Engineer: What is the target? Give me its sequence first.

Analyst: It is an IclR-like helix-turn-helix domain protein from Acidobacteriota, a fold best known for binding DNA. Target sequence: MPCMNNNGEITEMARKILTAMSESASLPEIAAKTDVPLYRIRGAVRELVEAGLAAEQDQNYVITEIGAAALKKSGISL

Engineer: And the starting binder?

Analyst: A nanobody, numbered here sequentially along the chain. Starting sequence: QVQLVESGGGLVQPGRSLRLSCAASGYISSLSAMAWYRQAPGKQRELVASIIGSGGINYADSVKGRFTISRDNGKNTVYLQMNSLKPEDTAVYYCNVGVLDYWGQGTQVTVSS

This is the structural model for those sequences.
Amino acid sequence: MPCMNNNGEITEMARKILTAMSESASLPEIAAKTDVPLYRIRGAVRELVEAGLAAEQDQNYVITEIGAAALKKSGISL
Amino acid sequence: QVQLVESGGGLVQPGRSLRLSCAASGYISSLSAMAWYRQAPGKQRELVASIIGSGGINYADSVKGRFTISRDNGKNTVYLQMNSLKPEDTAVYYCNVGVLDYWGQGTQVTVSS
């Protein structure tokens, strides 16, 4: 499931996931907050980490400064 | 495994321009974000500009309209064109790629009359 379009703009799913990790959160917590099945969350979060929009710390995930900037551009403030 | 080399810094007068370059060695995904940060003495490092893919560009409010980030497809190089430079832009500028573990050594930019 792509989290970014060809322009590098984040998708609606990516916005929901990044918002759910505004404070450090586990994959199950993100799945619960977004109401998205865990297996889809795993793939989406991996894409976000590889892109630099999310960071992993001790099996939890948190939005990066780059991710927060992308949310702000899309009109969502944390 | 990835090395980043910043260049293009220097001493310039207010109102002048500089162009920073960051060349990466090693593999970097075309979807990995590339970014410029800066750190002035006694201050925390701050995000200046980021580019995701070919067009997911963001700027700090303090540099909007003056700075332009761009990315050279296929060369793993990111640029920061800095126009209308001000003394408050004085800082060491760092390039970052993808995860926060990939940083360059930094290039000094000094804007002084």

Engineer: Which part of the target matters?

Analyst: A patch built from helix residues Val49 to Ala51, Glu65, Ile66, Ala69, Ala70, Lys72 and Lys73, plus loop residues Met4, Gly8, Glu9, Gly52, Leu53 and Thr64. It mixes greasy surface with charges of both signs. The starting design has no reliably modelled placement there. Structures and binding effects alike come from a structure prediction model and its scoring of the interface; none were measured.

Engineer: The first candidate is G98Y, in CDR3. What does a large aromatic do there?

Analyst: It is predicted to destabilize the complex, so the starting sequence remains the working design. Neither Gly98 nor Tyr98 has a trustworthy position against the target, so the contacts can't explain the loss.

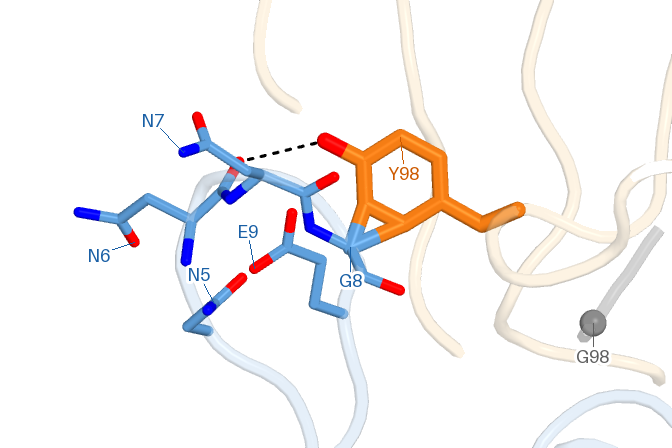
Close-up of G98Y, the old binder laid onto the new pose, with the old side chain gray, the new one orange, and target residues Asn5, Asn6, Asn7, Gly8 and Glu9 blue. Here and below, any dashes link polar atoms that lie close in one sampled model; some don't hold up in repeat predictions, and the text doesn't count them.

Engineer: Next is G55R + V99P, one mutation in CDR2 and one in CDR3.

Analyst: This candidate shows a predicted gain and becomes the working design. Arg55 now lies against the target's Asn7, and their backbones hydrogen-bond. Pro99 only grazes Val49, Glu50 and Gly52. With no dependable earlier pose to compare, the gain can't be assigned to either mutation.

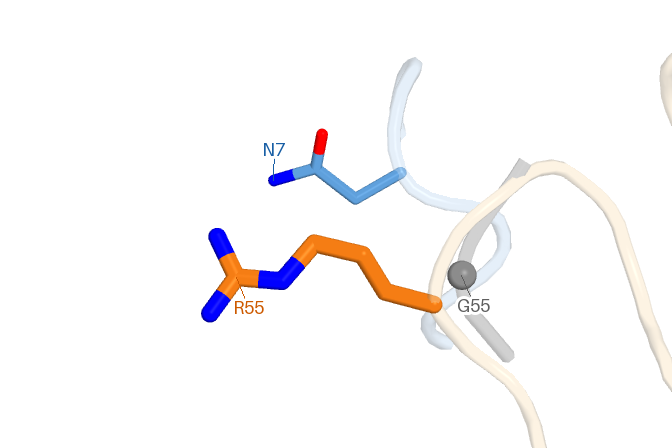
Close-up of G55R beside target residue Asn7.

Engineer: Then L31K alone, in CDR1, trading a greasy side chain for a charged one.

Analyst: Predicted stability is essentially unchanged, and the mutation is not kept. Leu31 rests on the target's Met4, and so does Lys31. A likely reason is that lysine's long carbon chain can cover a greasy neighbour much as leucine does.

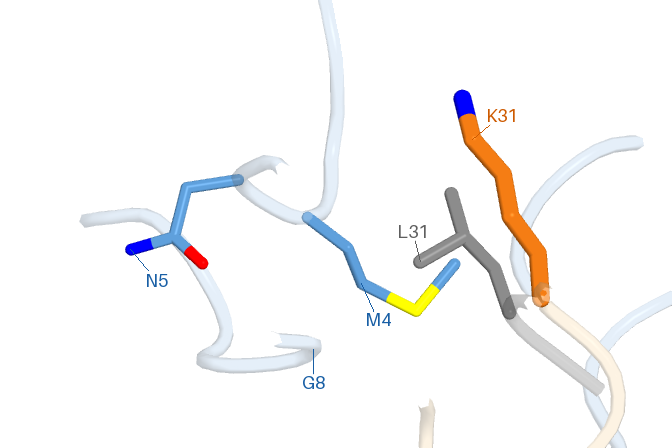
Close-up of L31K, with target residues Met4, Asn5 and Gly8.

Engineer: L31K returns in the next candidate, L31K + G56D + L100P. Does the company change anything?

Analyst: Yes, the trio is predicted to stabilize the complex, and all three mutations carry forward. Gly56 had only grazed Asn7, Gly8 and Lys73. Asp56 sits against Glu9, its side chain hydrogen-bonds to the backbone of Ile10, and it forms a salt bridge with Lys73, a natural match of opposite charges. Elsewhere, Lys31 leaves Met4 for a light touch on Ala51, Leu100's contact with Thr64 has no steady replacement from Pro100, and Pro99 settles onto Val49. Ile52 loses Gly8, and Arg55 loses its backbone bond to Asn7. L31K was neutral alone, but the trio doesn't show which mutation brings the gain.

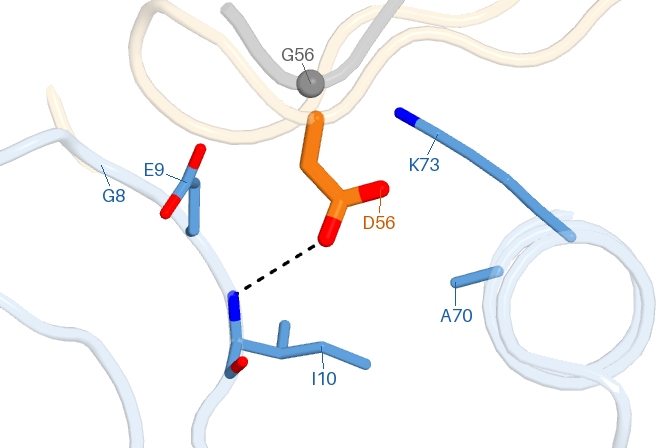
Close-up of G56D, with target residues Gly8, Glu9, Ile10, Ala70 and Lys73.

Engineer: Now N58V + G98A, on that new working design.

Analyst: A large predicted loss, so neither mutation is kept. Asn58 in CDR2 had rested on Ala69 and Lys73, while Gly98 skimmed Glu50, Ala51 and Gly52. The model no longer places either new residue with confidence. Valine gives up asparagine's polar group beside charged Lys73, which may contribute, but the pair can't be separated.

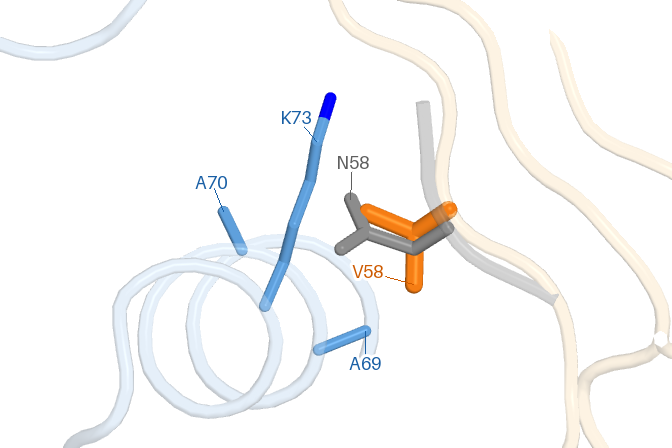
Close-up of N58V, with target residues Ala69, Ala70 and Lys73.

Engineer: What about G53S + I57P, both in CDR2?

Analyst: There is no meaningful predicted change, and the working design stands. Ile57 uses its backbone to hydrogen-bond to Lys73, and Pro57 does the same, which may be why the side-chain swap is tolerated. Gly53's faint touch on Met4 disappears with Ser53. Ile52 also comes off Ile66, and Asp56 loses its bond to the Ile10 backbone, without a visible net cost.

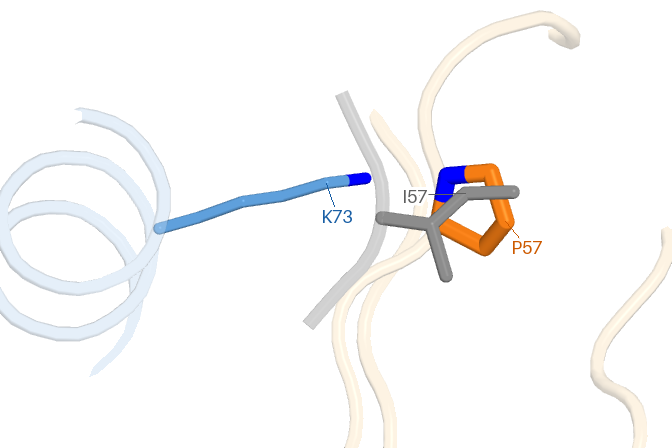
Close-up of I57P beside target residue Lys73.

Engineer: The next candidate moves to CDR1 with S32I + A33P.

Analyst: The complex is predicted to be strongly destabilized, and the mutations are dropped. Ser32 had brushed Glu50 and Ala51. Ala33 had rested on Ile66 and shared a backbone-to-backbone hydrogen bond with Ala51. Neither replacement has a reliable position. Proline's rigid backbone may be incompatible with that bond, though Ile32 could be equally to blame.

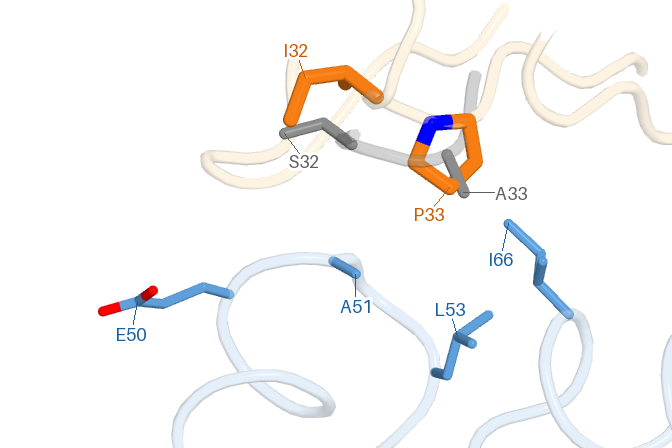
Close-up of S32I and A33P, with target residues Glu50, Ala51, Leu53 and Ile66.

Engineer: I52L + D56Q looks gentler: similar size, similar shape.

Analyst: It still brings a predicted loss, so the working design is unchanged. Ile52 had been pressed against Leu53 and Ile66, and Asp56 held Glu9, the Ile10 backbone and Lys73. Those contacts can't be traced with confidence in the variant. Glutamine is neutral and can't replace the salt bridge to Lys73, a plausible part of the cost, but I52L changes at the same time.

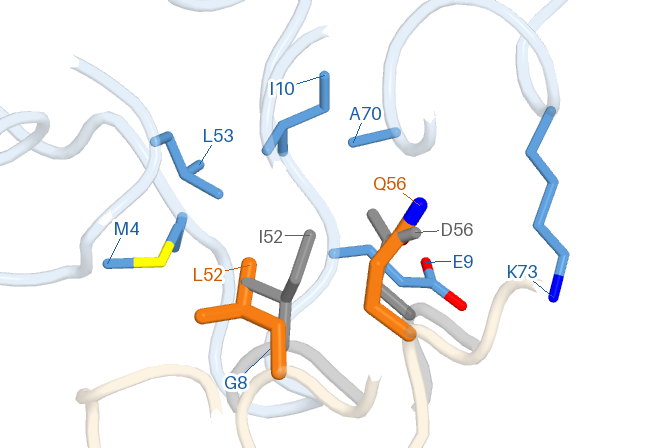
Close-up of I52L and D56Q, with target residues Met4, Gly8, Glu9, Ile10, Leu53, Ala70 and Lys73.

Engineer: And A35G + S54E + G98D, which spans all three loops?

Analyst: Predicted stability falls sharply, and nothing is carried over. Ala35 had sat on Ile66, Ser54 had skimmed Asn7 and Gly8, and Gly98 had skimmed Glu50, Ala51 and Gly52. All three positions lose a dependable pose. An acid at 98 would face the like charge of Glu50, which may hurt, but three mutations together leave the cause open.

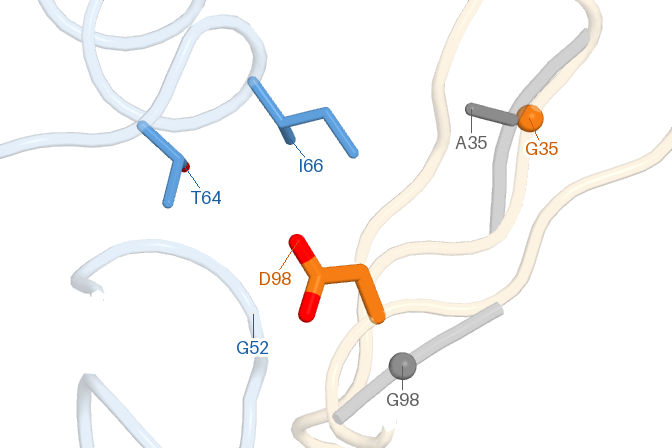
Close-up of A35G and G98D, the variant laid onto the earlier design's pose, with target residues Gly52, Thr64 and Ile66.

Engineer: R55S + D56F removes the acid and puts an aromatic in its place. How does that fare?

Analyst: About even with the working design, which is retained. Arg55 had leaned on Asn7, whereas Ser55 only brushes Gly8. Phe56 gives up the salt bridge to Lys73 but spreads over Met4, Gly8, Glu9, Ile10 and Ala70, and Ile52 gains Met4. In exchange, Ala33 loses its backbone bond to Ala51, and both Ala33 and Ala35 come off Ile66. The broad aromatic surface may offset the lost charge pairing.

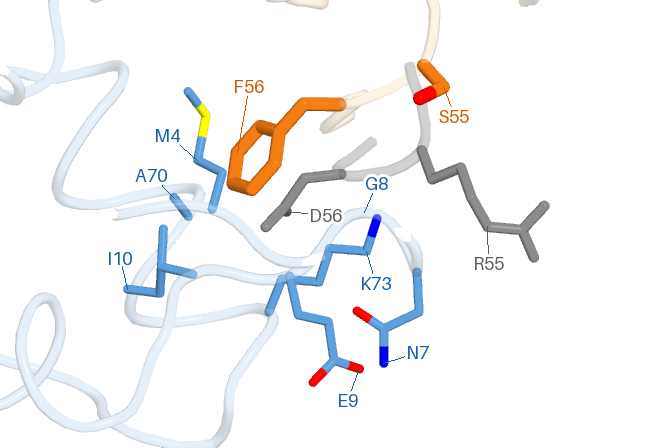
Close-up of R55S and D56F, with target residues Met4, Asn7, Gly8, Glu9, Ile10, Ala70 and Lys73.

Engineer: Back to position 57, with I57Q alone.

Analyst: This single mutation is predicted to stabilize the complex, and Gln57 joins the working design. The listed contact is the same before and after: the residue's backbone hydrogen-bonds to Lys73. The gain therefore belongs to I57Q, but the contacts don't show where it comes from.

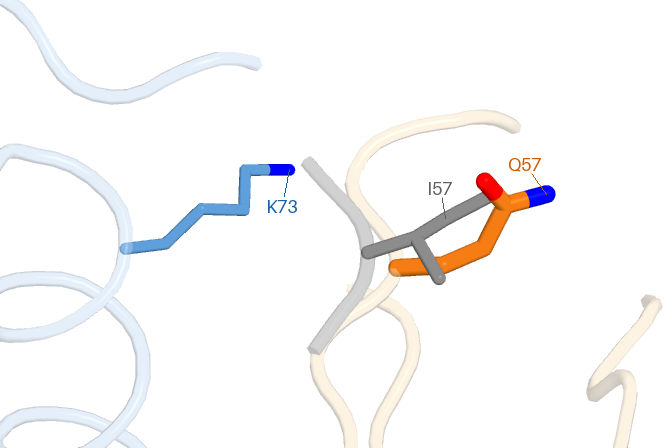
Close-up of I57Q beside target residue Lys73.

Engineer: Now A35P + R55S + G98L.

Analyst: The predictions call it a draw, and the mutations are left out. Pro35 stays on Ile66 as Ala35 did. Ser55's side chain hydrogen-bonds to the Asn7 backbone, which Arg55 had only brushed. Leu98 rests on Gly52, Thr64 and Ile66, where Gly98 had merely skimmed Glu50, Ala51 and Gly52. Lys31 also gains a salt bridge with Glu50, and Asp56 reaches Gly8. Against that, Ser32 loses its side-chain bond to the Glu50 backbone, and Leu47 and Ser50 leave Ile66. Gains and losses seem to cancel.

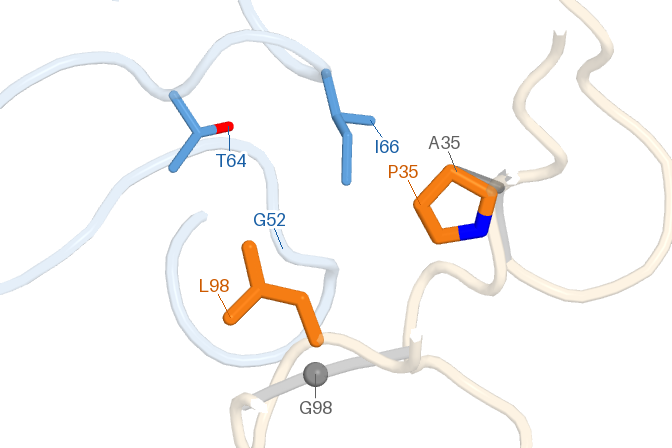
Close-up of A35P and G98L, with target residues Gly52, Thr64 and Ile66.

Engineer: N58D is tested alone. An acid near Lys73 sounds favorable.

Analyst: Yet it carries a large predicted loss, and Asn58 stays. Asn58 rests on both Ala69 and Lys73, while Asp58 keeps only Ala69. Charge attraction would suggest the opposite, so the missing Lys73 contact describes the change without fully explaining it.

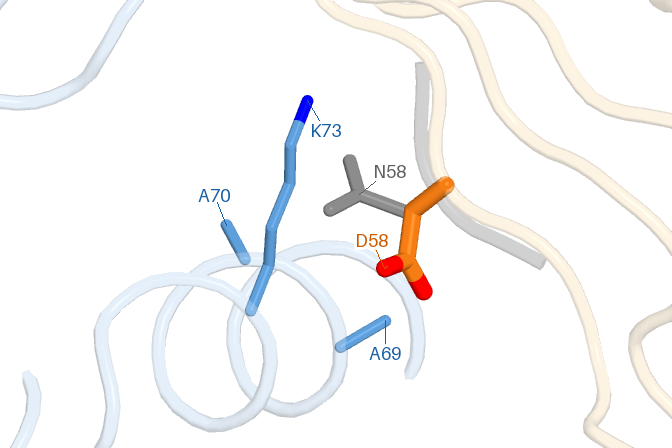
Close-up of N58D, with target residues Ala69, Ala70 and Lys73.

Engineer: Next, R55G + G98N. The first returns position 55 to its original glycine.

Analyst: A large predicted gain, and both mutations enter the working design. Arg55 had only brushed Asn7, and Gly55 has no steady contact. Asn98 lightly touches Ala51, Gly52 and Thr64, where Gly98 had touched Glu50, Ala51 and Gly52. The clearer changes are elsewhere: Lys31 forms a salt bridge with Glu50, and Ser54 sits on Gly8 with its side chain bonded to that residue's backbone. Ser32's bond to the Glu50 backbone and Ala33's to Ala51 are lost. The new polar contacts may outweigh those losses, but the two mutations share the credit.

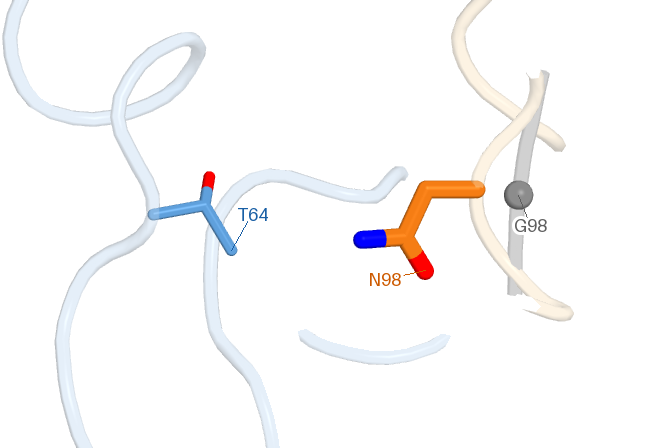
Close-up of G98N beside target residue Thr64.

Engineer: S54T + P99V: two modest changes in shape?

Analyst: Modest in shape, but severely destabilizing by prediction, so the working design holds. Thr54 keeps Ser54's contact and side-chain bond with Gly8 and adds Met4. Val99 only skims Val49, Glu50 and Gly52, whereas Pro99 rested firmly on Val49 and Glu50. Asn98 gains Ile66 and Gly52, including a side-chain bond to the Gly52 backbone, while Ile52 loses Leu53. Pro99's weakened contact may matter, but the contacts don't account for so large a drop.

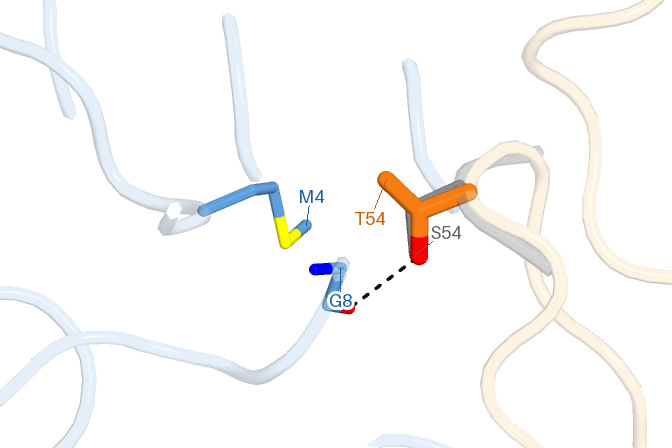
Close-up of S54T, with target residues Met4 and Gly8.

Engineer: S32I + S50R brings back Ile32, now with a large charged partner.

Analyst: Again a large predicted loss, and neither mutation is adopted. Ser32 grazes Glu50 and Ala51, and Ser50 rests on Ile66; their replacements have no reliable placement. Arginine's bulk and charge probably suit greasy Ile66 poorly, although Ile32 may share the blame.

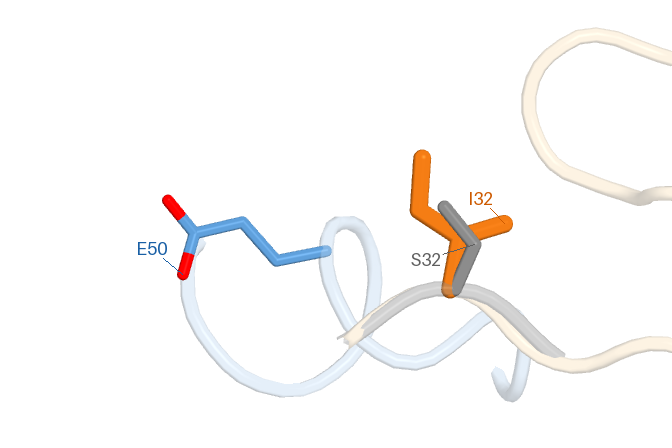
Close-up of S32I, the variant laid onto the earlier design's pose, with target residue Glu50.

Engineer: D56N + N96D moves a negative charge from CDR2 to CDR3.

Analyst: That swap is predicted to cost a great deal of stability, so Asp56 and Asn96 remain. Asp56 lies against Glu9 despite their like charges, and pairs with Lys73. Asn96 just touches Ile66. No dependable contacts survive at either position. Neutral Asn56 can't form the salt bridge, a likely contributor, with N96D's share unknown.

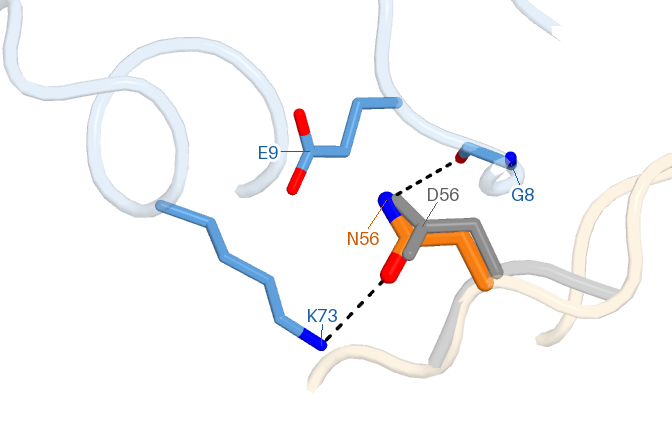
Close-up of D56N, with target residues Gly8, Glu9 and Lys73.

Engineer: Then I52V + D56E + N58Y, which keeps the acid but lengthens it.

Analyst: Predicted stability holds level, and the working design is kept. Glu56 preserves the salt bridge to Lys73 and the closeness to Glu9, though it no longer rests on Glu9. Val52 only grazes Ala51, Leu53 and Ile66, where Ile52 sat on Met4 and Leu53. Tyr58 covers Ile66, Ala69, Ala70 and Lys73, more than Asn58's Ala69 and Lys73. Tyrosine's larger surface may compensate for the smaller valine.

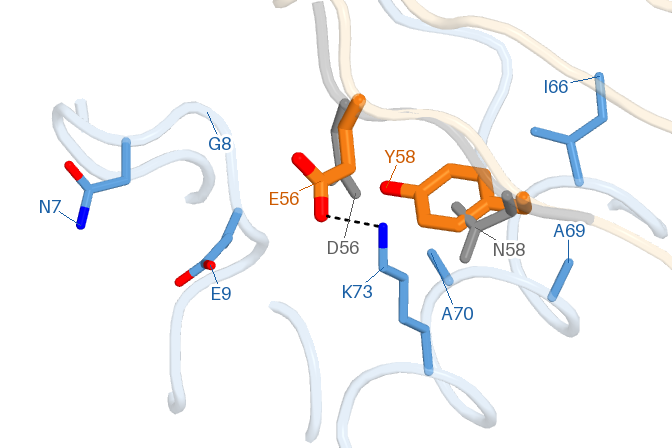
Close-up of D56E and N58Y, with target residues Asn7, Gly8, Glu9, Ile66, Ala69, Ala70 and Lys73.

Engineer: And K31R + S50D + S54T?

Analyst: Strongly destabilizing, by prediction, and rejected. Lys31's salt bridge with Glu50, Ser50's contact with Ile66 and Ser54's hold on Gly8 all lose a confident pose. Arg31 keeps the positive charge, so Asp50, a charge placed against greasy Ile66, is a reasonable suspect, though not an isolated one.

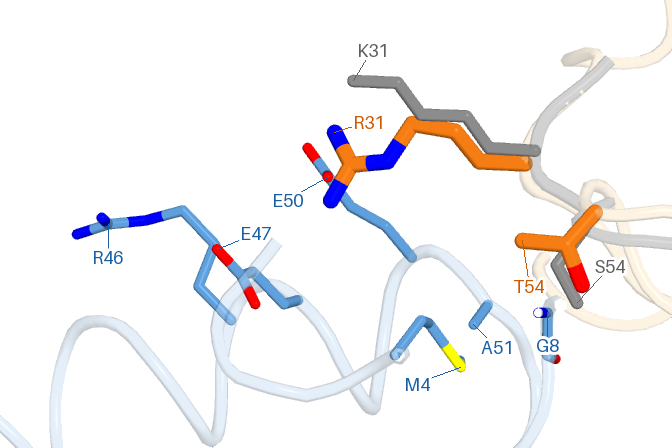
Close-up of K31R and S54T, the variant laid onto the earlier design's pose, with target residues Met4, Gly8, Arg46, Glu47, Glu50 and Ala51.

Engineer: So which design ends up best?

Analyst: The one that came from R55G + G98N. It differs from the start by L31K, G56D, I57Q, G98N, V99P and L100P, with a large predicted gain overall and a confidently modelled interface. Final sequence: QVQLVESGGGLVQPGRSLRLSCAASGYISSKSAMAWYRQAPGKQRELVASIIGSGDQNYADSVKGRFTISRDNGKNTVYLQMNSLKPEDTAVYYCNVNPPDYWGQGTQVTVSS

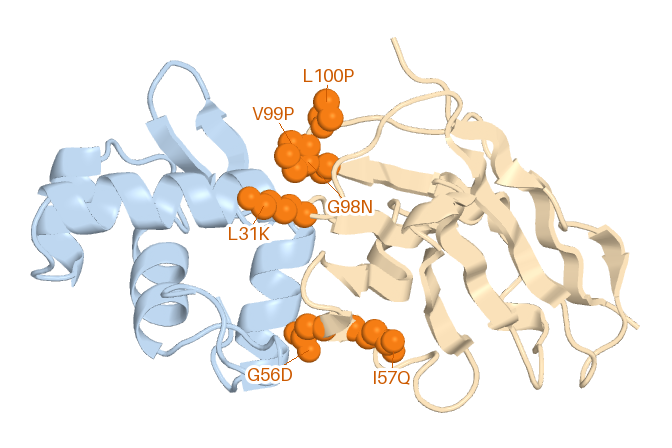
The whole final complex, target pale blue and binder pale orange, with the side chains that differ from the start as orange spheres.

Engineer: What does this target want from a binder?

Analyst: The predictions favor small residues around Ile66: Ala33, Ala35 and Ser50, with Leu47 alongside. Charged residues at 50 appear only in strongly losing candidates, as does isoleucine at 32, always with other mutations. Position 56 favors an acid to pair with Lys73. Glutamate is tolerated in combination, and so is phenylalanine, but the neutral amides appear only in losing pairs.

At 58, asparagine suits Ala69 and Lys73. Aspartate alone is costly, while tyrosine is tolerated in company. Gln57 is a gain by itself, for reasons the contacts don't show. Lys31 can pair with Glu50, although L31K alone was neutral in an earlier background. Pro99 suits Val49 and Glu50, and Asn98 belongs to the best pair, but neither is isolated. Ser54 holds Gly8, and its replacements appear only in losing groups.

In the framework, Arg45 pairs with Glu65 and Asp61 with Lys72. Neither was varied, so keeping them is a sensible default rather than a tested lesson. Overall, the predictions favor matching charges at the rim, small or greasy contacts at Ile66, and caution with charge or bulk there.